# Side-chain changes in a minibinder against an acyl carrier protein

The target was an acyl carrier protein from Burkholderiales, a member of the family that carries growing acyl chains between enzymes. Its site was a mostly helical surface that mixed exposed hydrophobic side chains with polar and charged ones.

Target sequence: MTNTIDITETIQATCRELLKLPDLAPGEDFFDRGVSSLTVVELQLRIEEQLSLQVATSKLMAAPSIDGWANAYRDAASAA

Starting binder, 70 residues: PSPRRKSFEKLAPAFEKFAEELAADPAEYTEDELREMFEEKIRENGISEEENASVVSAIFPAVLHDYANR

Here is the predicted structure of the unmutated complex.
């Protein structure tokens, strides 16, 4: 049993599940797939709860993809 | 559940309705007008801005993003 949370895997799994886009590519812009900003904020709040890390919404909106968020949350984890 | 997520769940219906109304609205609004309109929508739904400020600060950048890209 693993007690370690993988930042990238958590973000990827949550995005694909909540957006109902199982084929969402890691570099693919959420908004290009028709995702609303309300849904993106919902993603942010679920992910921050899972990871116990917070990233400013403006930073997440500037790079709205699995890879972009993974980088942002990894930076937040390093600063903790 | 986190306080911010619980706060979001309370605010989400008002935001969703607001976004739908803006998408159908042919008028043009400034950023300040959008902020005041969103804050008024929150108050109309009996939601305390002070108690939910951390989530409002996340949602409003999303409102601006949607409006800029409508």
């Amino acid at each position: 049993m693993t007690n370690t949370i993988d930042i990238t895997e958590t973000i990827q799994a949550t995005c694909r599940e909540l957006l109902k886009l199982p084929d969402l590519a890691p570099g693919e812009d959420f908004f290009d797939r028709g995702v609303s900003s309300l849904t993106v904020v919902e993603l942010q709040l679920r992910i921050e709860e899972q990871l116990s890390l917070q990233v400013a919404t403006s930073k997440l909106m500037a790079a709205p993809s699995i890879d972009g968020w993974a980088n942002a949350y990894r930076d937040a984890a390093s600063a903790a | 559940p986190s306080p911010r997520r619980k706060s979001f769940e309370k605010l989400a219906p008002a935001f969703e309705k607001f976004a739908e109304e803006l998408a159908a609205d042919p008028a043009e609004y400034t950023e300040d007008e959008l902020r005041e309109m969103f804050e008024e929508k929150i108050r109309e739904n009996g939601i305390s801005e002070e108690e939910n400020a951390s989530v409002v600060s996340a949602i409003f950048p999303a409102v601006l993003h949607d409006y800029a890209n409508r």

At the start, binder helix 1 lay against target Leu38, Val41 and Leu45 and the charged Glu42, Arg46, Glu48 and Glu49. Binder helix 3 met target Phe31, Ser37, Thr57 and Met61. All structures and outcomes here were computed, and none was checked by experiment. Each design was made from, and compared with, the best sequence up to that point, called the parent sequence.

## 1. Pro61Val

Binder Pro61, in helix 3, rested against target Thr57. Changing it to valine yielded a tighter predicted binder, and the change was kept.

Val61 reached target Ser58 as well as Thr57. Binder Ala58 also met target Thr57, and binder Ile59 met target Leu38, while binder Phe15 lost that contact. Valine restores the backbone NH that proline lacks, so a more regular helix may have helped alongside the added packing.

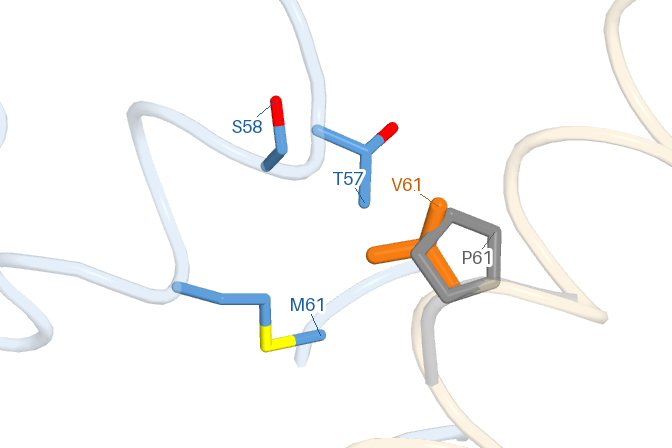
Pro61Val beside target Thr57, Ser58 and Met61, with the old side chain in gray, the new one in orange and target residues in blue. The close-ups each come from a single predicted structure, whose polar contacts are dashed; some don't hold up in repeat predictions, and the text doesn't count them.

## 2. Val61Ile and His65Tyr

In helix 3, binder Val61 touched target Thr57 and Ser58, while binder His65 lay against target Phe31 and Met61 and hydrogen-bonded to Ser37. When both changes were applied, binding was predicted to weaken, so the parent sequence stayed.

Ile61 retained only target Thr57, and Tyr65 only target Phe31. Binder Asp66 also lost its hydrogen bond to the backbone of target Ser37. The larger side chains may have fitted poorly, but their effects could not be separated.

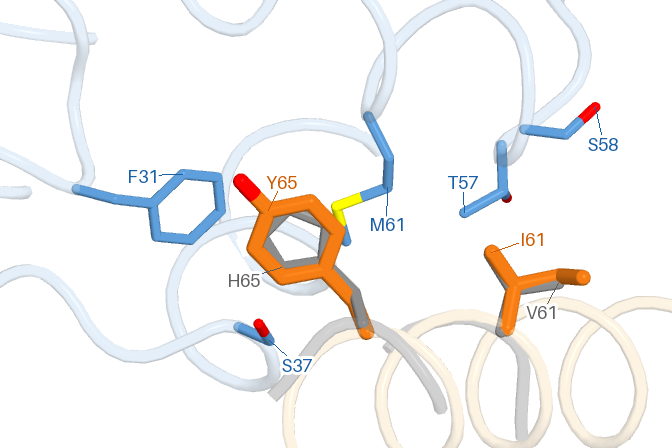
His65Tyr and Val61Ile with target Phe31, Ser37, Thr57, Ser58 and Met61.

## 3. Arg5Met and Glu33Asp

Binder Arg5, in helix 1, touched target Leu45 and Arg46 and formed a salt bridge with Glu49. Binder Glu33, in helix 2, had no steady target contact. This variant's predicted binding was judged better, and both changes were carried forward.

Met5 lay against target Glu42, Leu45 and Arg46, while Asp33 stayed off the interface. The salt bridge disappeared, as did backbone hydrogen bonds linking binder Ser2 to target Glu49 and binder Asp66 to target Ser37. Removing a positive charge beside target Arg46 plausibly outweighed those losses, although neither change was tried alone.

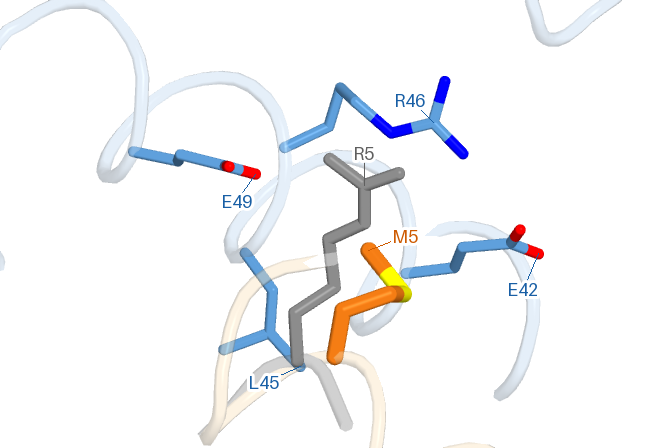
Arg5Met with target Glu42, Leu45, Arg46 and Glu49.

## 4. Val61Leu

Binder Val61 sat against target Thr57 and Ser58. With leucine there, the design ended up binding worse in the prediction, and valine was retained.

Leu61 touched the same residues, and contacts even appeared elsewhere, including binder Ala62 with target Leu38. The contacts therefore did not explain the result, though the compact valine may simply have fitted better.

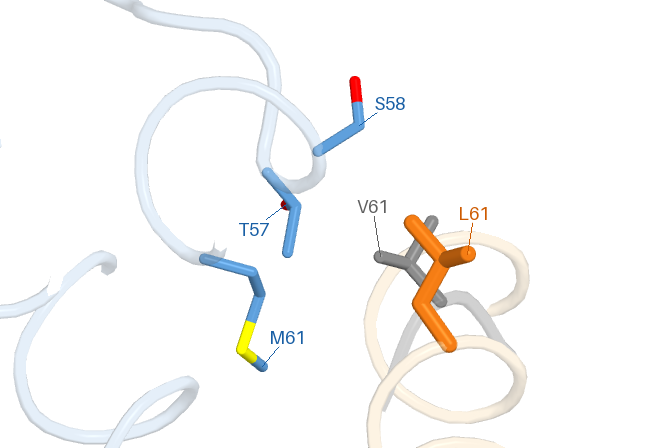
Val61Leu with target Thr57, Ser58 and Met61.

## 5. Ala12Ser

Binder Ala12, in helix 1, only grazed target Leu38. With Ala12Ser in place, the target was predicted to be engaged about as well as by the parent sequence, which was kept.

Ser12 was just as marginal a neighbor, suggesting room for a small hydroxyl group. Binder Ser2 regained its backbone hydrogen bond to target Glu49 without evident benefit.

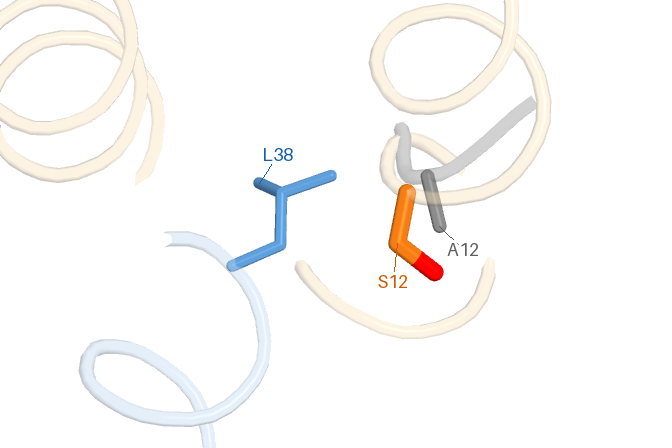
Ala12Ser beside target Leu38.

## 6. Lys17Glu and Ser57Arg

Neither binder Lys17, in helix 1, nor Ser57, in helix 3, had a lasting contact with the target. Changing both yielded predicted binding equivalent to that of the parent sequence, and neither was adopted.

The new side chains also stayed clear of the target, which probably explains why altering their charges mattered so little.

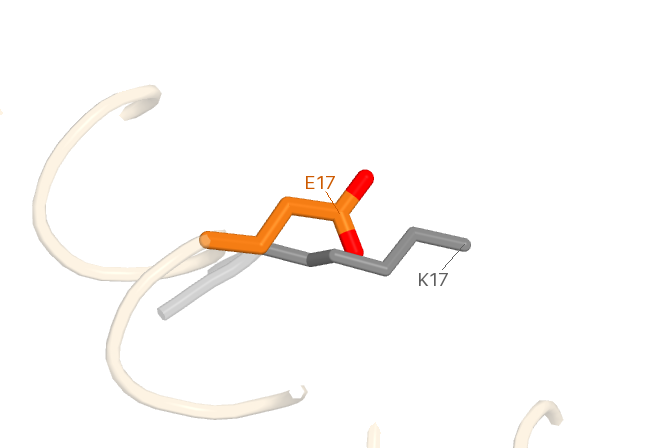
Lys17Glu, with no target residue close enough to be drawn.

## 7. Ala12Trp

Binder Ala12 lay at the fringe of target Leu38. When tryptophan replaced it, binding was expected to weaken, and alanine stayed.

Trp12 found no steady partner, and binder Phe8 lost target Leu38, although binder Ala62 gained it. Since serine had been tolerated, the likely problem was a ring too bulky to settle here.

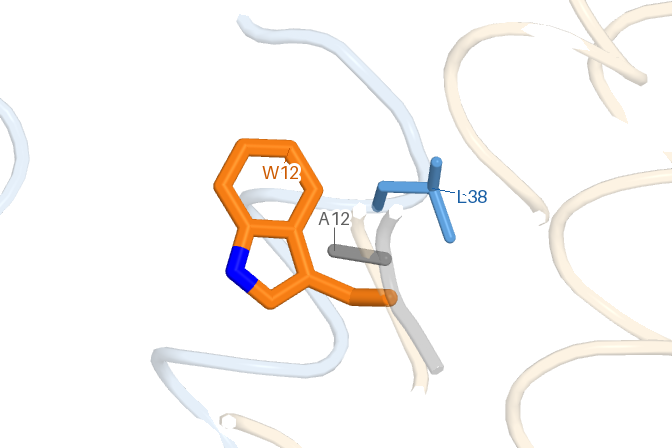
Ala12Trp beside target Leu38.

## 8. His65Met and Asp66Ser

Binder His65 touched target Phe31 and Met61, and both it and its helix 3 neighbor Asp66 hydrogen-bonded to target Ser37. Against the parent sequence, this variant's computed binding was judged worse, and it was dropped.

Met65 preserved both hydrophobic contacts, but Ser66 only brushed target Ser37, and neither kept its hydrogen bond. Losing those polar links may have cost more than was recovered by a new backbone hydrogen bond between binder Ala62 and target Ser37. The share due to each change was unknown.

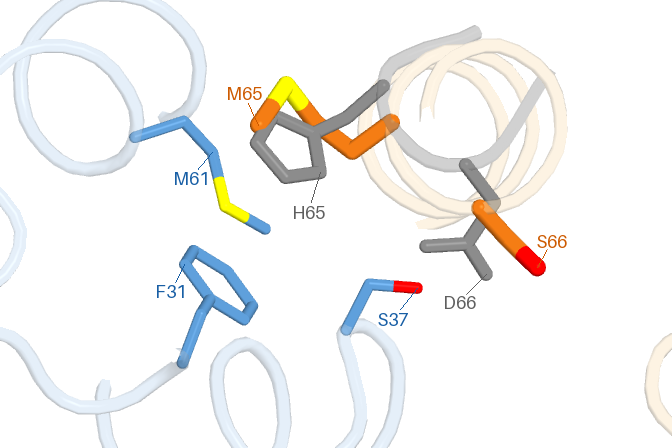
His65Met and Asp66Ser with target Phe31, Ser37 and Met61.

## 9. Ile59Leu

Binder Ile59, in helix 3, leaned on target Leu38. With leucine instead, the design ended up with far better predicted binding and became the parent sequence.

Leu59 packed against target Val41, and binder Ala12 closed onto target Leu38, while binder His65 gave up its hydrogen bond to target Ser37. Leucine is the same size as isoleucine but branches farther from the backbone and favors helices more. That shape probably let both helices seat better on the hydrophobic patch.

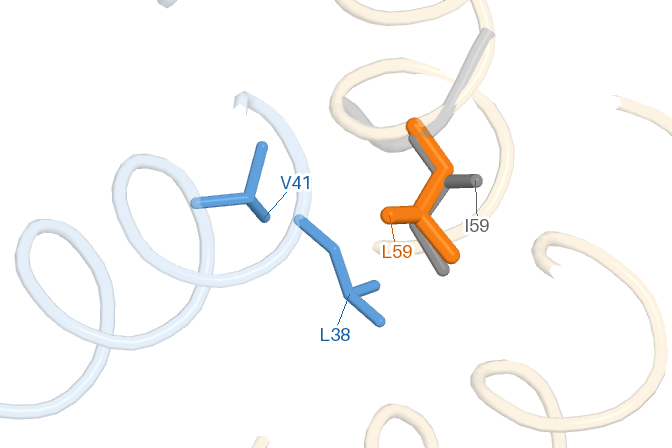
Ile59Leu with target Leu38 and Val41.

## 10. Met5Ile

Binder Met5 now touched target Glu42 and Leu45. With Met5Ile in place, the modelled binder engaged the target about as well as the parent sequence, so methionine remained.

Ile5 kept target Leu45 and traded Glu42 for Arg46. Either uncharged, hydrophobic side chain seemed adequate, consistent with arginine's charge having been a liability.

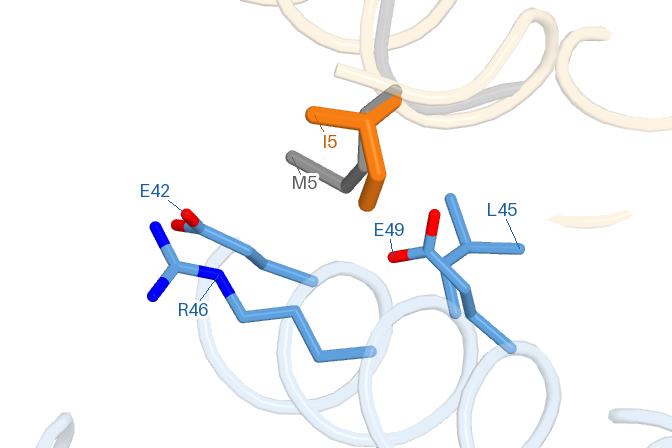
Met5Ile with target Glu42, Leu45, Arg46 and Glu49.

## 11. Ala58Ser

Binder Ala58, in helix 3, rested on target Thr57. Ala58Ser yielded a binder predicted to match the parent sequence and was not carried forward.

Ser58 added a hydrogen bond to target Thr57. Binder Arg4 reached target Gln54, while binder Met5 lost target Glu42. The new bond may have done little more than replace bonds to water.

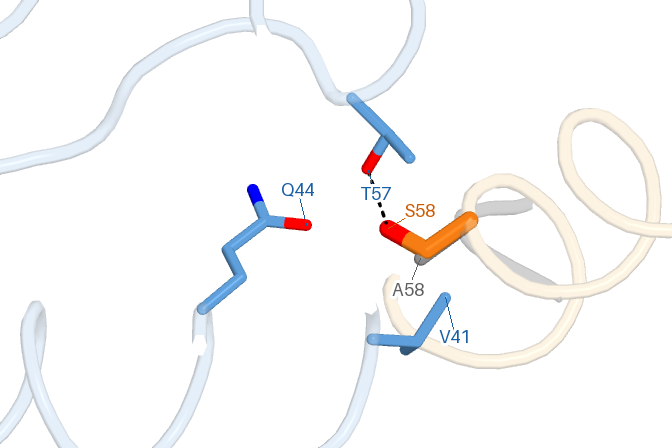
Ala58Ser with target Val41, Gln44 and Thr57.

## 12. Phe8Leu and Ala14Val

In helix 1, binder Phe8 spanned target Leu38, Val41, Glu42 and Leu45, whereas binder Ala14 had no regular partner. When both changes were applied, predicted binding remained about the same, and the parent sequence stood.

Leu8 reached only target Glu42 and Leu45, Val14 stayed off the interface, and binder Val55 lost target Leu45. The thinner contacts did not explain the even result, but the aromatic ring appeared dispensable in this pairing.

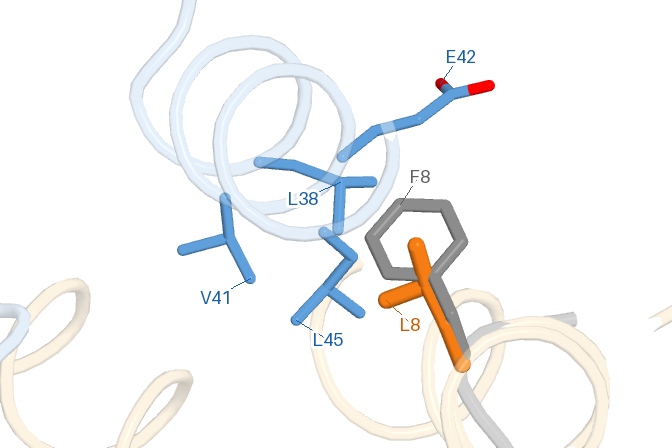
Phe8Leu with target Leu38, Val41, Glu42 and Leu45.

## 13. Leu59Trp and Ala62Tyr

In helix 3, binder Leu59 met target Val41, and binder Ala62 met target Ser37. The variant's predicted binding was judged far worse, and it was discarded.

The binder could not be placed reliably on the target, so no new contacts could be read. Two large rings on a closely packed face may have prevented docking, though neither could be blamed individually.

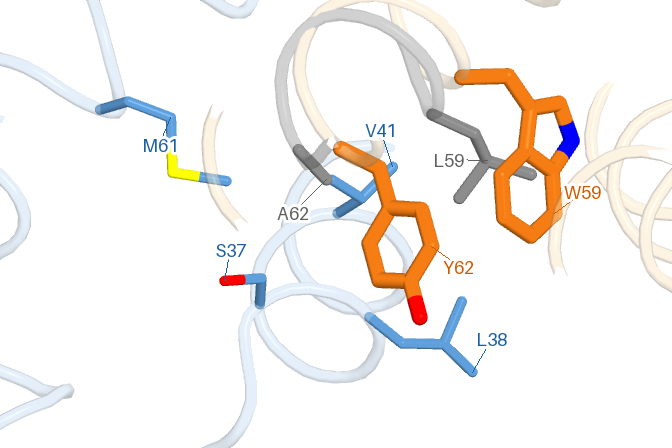
Ala62Tyr and Leu59Trp with target Ser37, Leu38, Val41 and Met61.

## 14. Glu16Tyr

Binder Glu16, in helix 1, touched target Leu38. After the change to tyrosine, the design was predicted to bind about as well as before, and glutamate stayed.

Tyr16 made no persistent contact, suggesting that this position's packing against target Leu38 had contributed little.

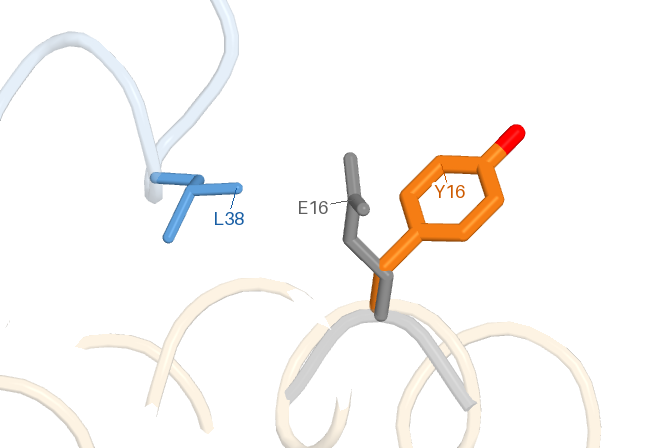
Glu16Tyr beside target Leu38.

## 15. Phe15Leu

In this parent sequence, binder Phe15, in helix 1, lay against target Leu38. With Phe15Leu in place, predicted engagement of the target was worse, so phenylalanine was kept.

Leu15 still touched target Leu38, but contacts shifted elsewhere. Binder Ala12, Val55 and Asp66 lost their links to target Leu38, Leu45 and Ser37, respectively, while binder Ala58 reached target Val41 and binder His65 hydrogen-bonded to target Ser37. The ring may have helped position both helices.

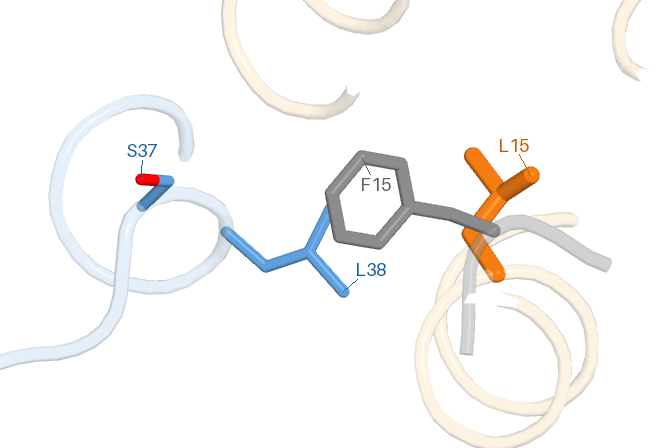
Phe15Leu with target Ser37 and Leu38.

## 16. Ala62Trp

Binder Ala62 touched only target Ser37. Applied alone, Ala62Trp yielded a far looser predicted binder and was rejected.

Trp62 spread across target Phe31, Ser37, Val40, Val41, Thr57 and Met61, while binder His65 lost target Phe31. All that contact probably reflected crowding where a methyl group had fitted, in line with the earlier design containing Tyr62.

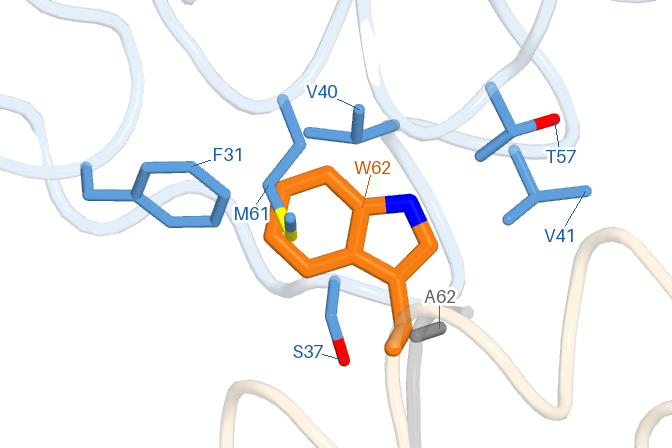
Ala62Trp with target Phe31, Ser37, Val40, Val41, Thr57 and Met61.

## 17. Phe15Met and His65Glu

Binder Phe15 contacted target Leu38, and binder His65 contacted target Phe31 and Met61. When both were changed, binding was predicted to weaken greatly, leaving the parent sequence in place.

Met15 kept target Leu38, but Glu65 lost target Phe31. Binder Ala12, Val55 and Leu59 also lost their hydrophobic partners. A carboxylate beside a nonpolar patch and the removal of the Phe15 ring could both have contributed.

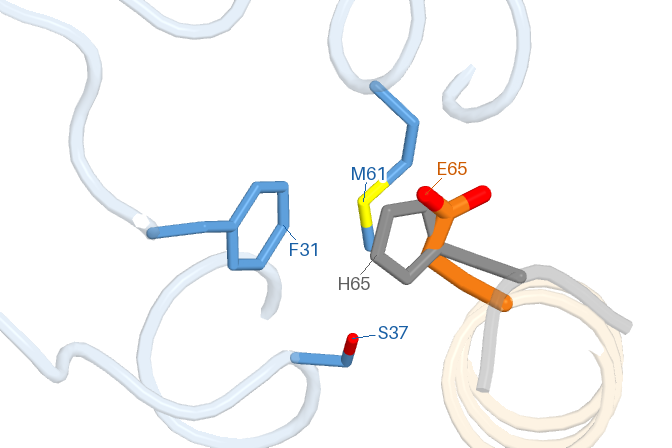
His65Glu with target Phe31, Ser37 and Met61.

## What the predictions favored

The best overall was design 9, which carried Arg5Met, Glu33Asp, Ile59Leu and Pro61Val. It had a confidently modelled interface and was predicted to bind far better than the start.

Final sequence: PSPRMKSFEKLAPAFEKFAEELAADPAEYTEDDLREMFEEKIRENGISEEENASVVSALFVAVLHDYANR

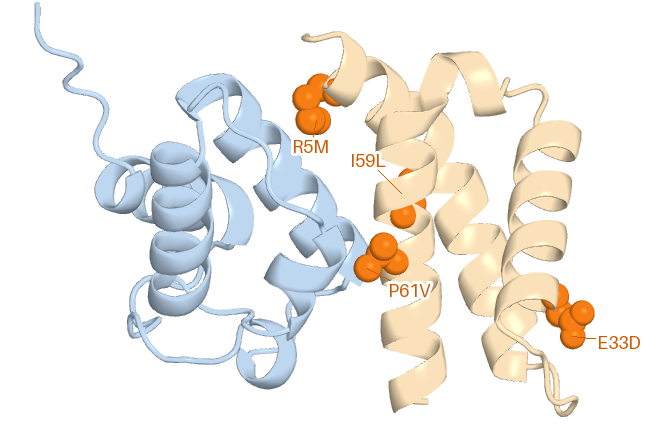
The whole final complex, with the target in pale blue, the binder in pale orange and side chains that differ from the start as orange spheres.

The predictions favored well-fitted hydrophobic cover over target Leu38, Val41 and Leu45. Single changes supported leucine at binder position 59, phenylalanine at 15, and valine at 61 against target Thr57 and Ser58. Binder position 5 accepted methionine or isoleucine, and position 8 tolerated leucine in a paired change. Paired changes also suggested keeping binder His65 against target Phe31 and Met61, with binder Asp66 bonded to target Ser37.

The predictions disfavored bulky rings at binder positions 12 and especially 62, where alanine fitted. Less certainly, they disfavored positive charge beside target Arg46 and negative charge beside target Phe31. Side chains shaped to the available space did more for predicted binding than extra contacts or hydrogen bonds alone.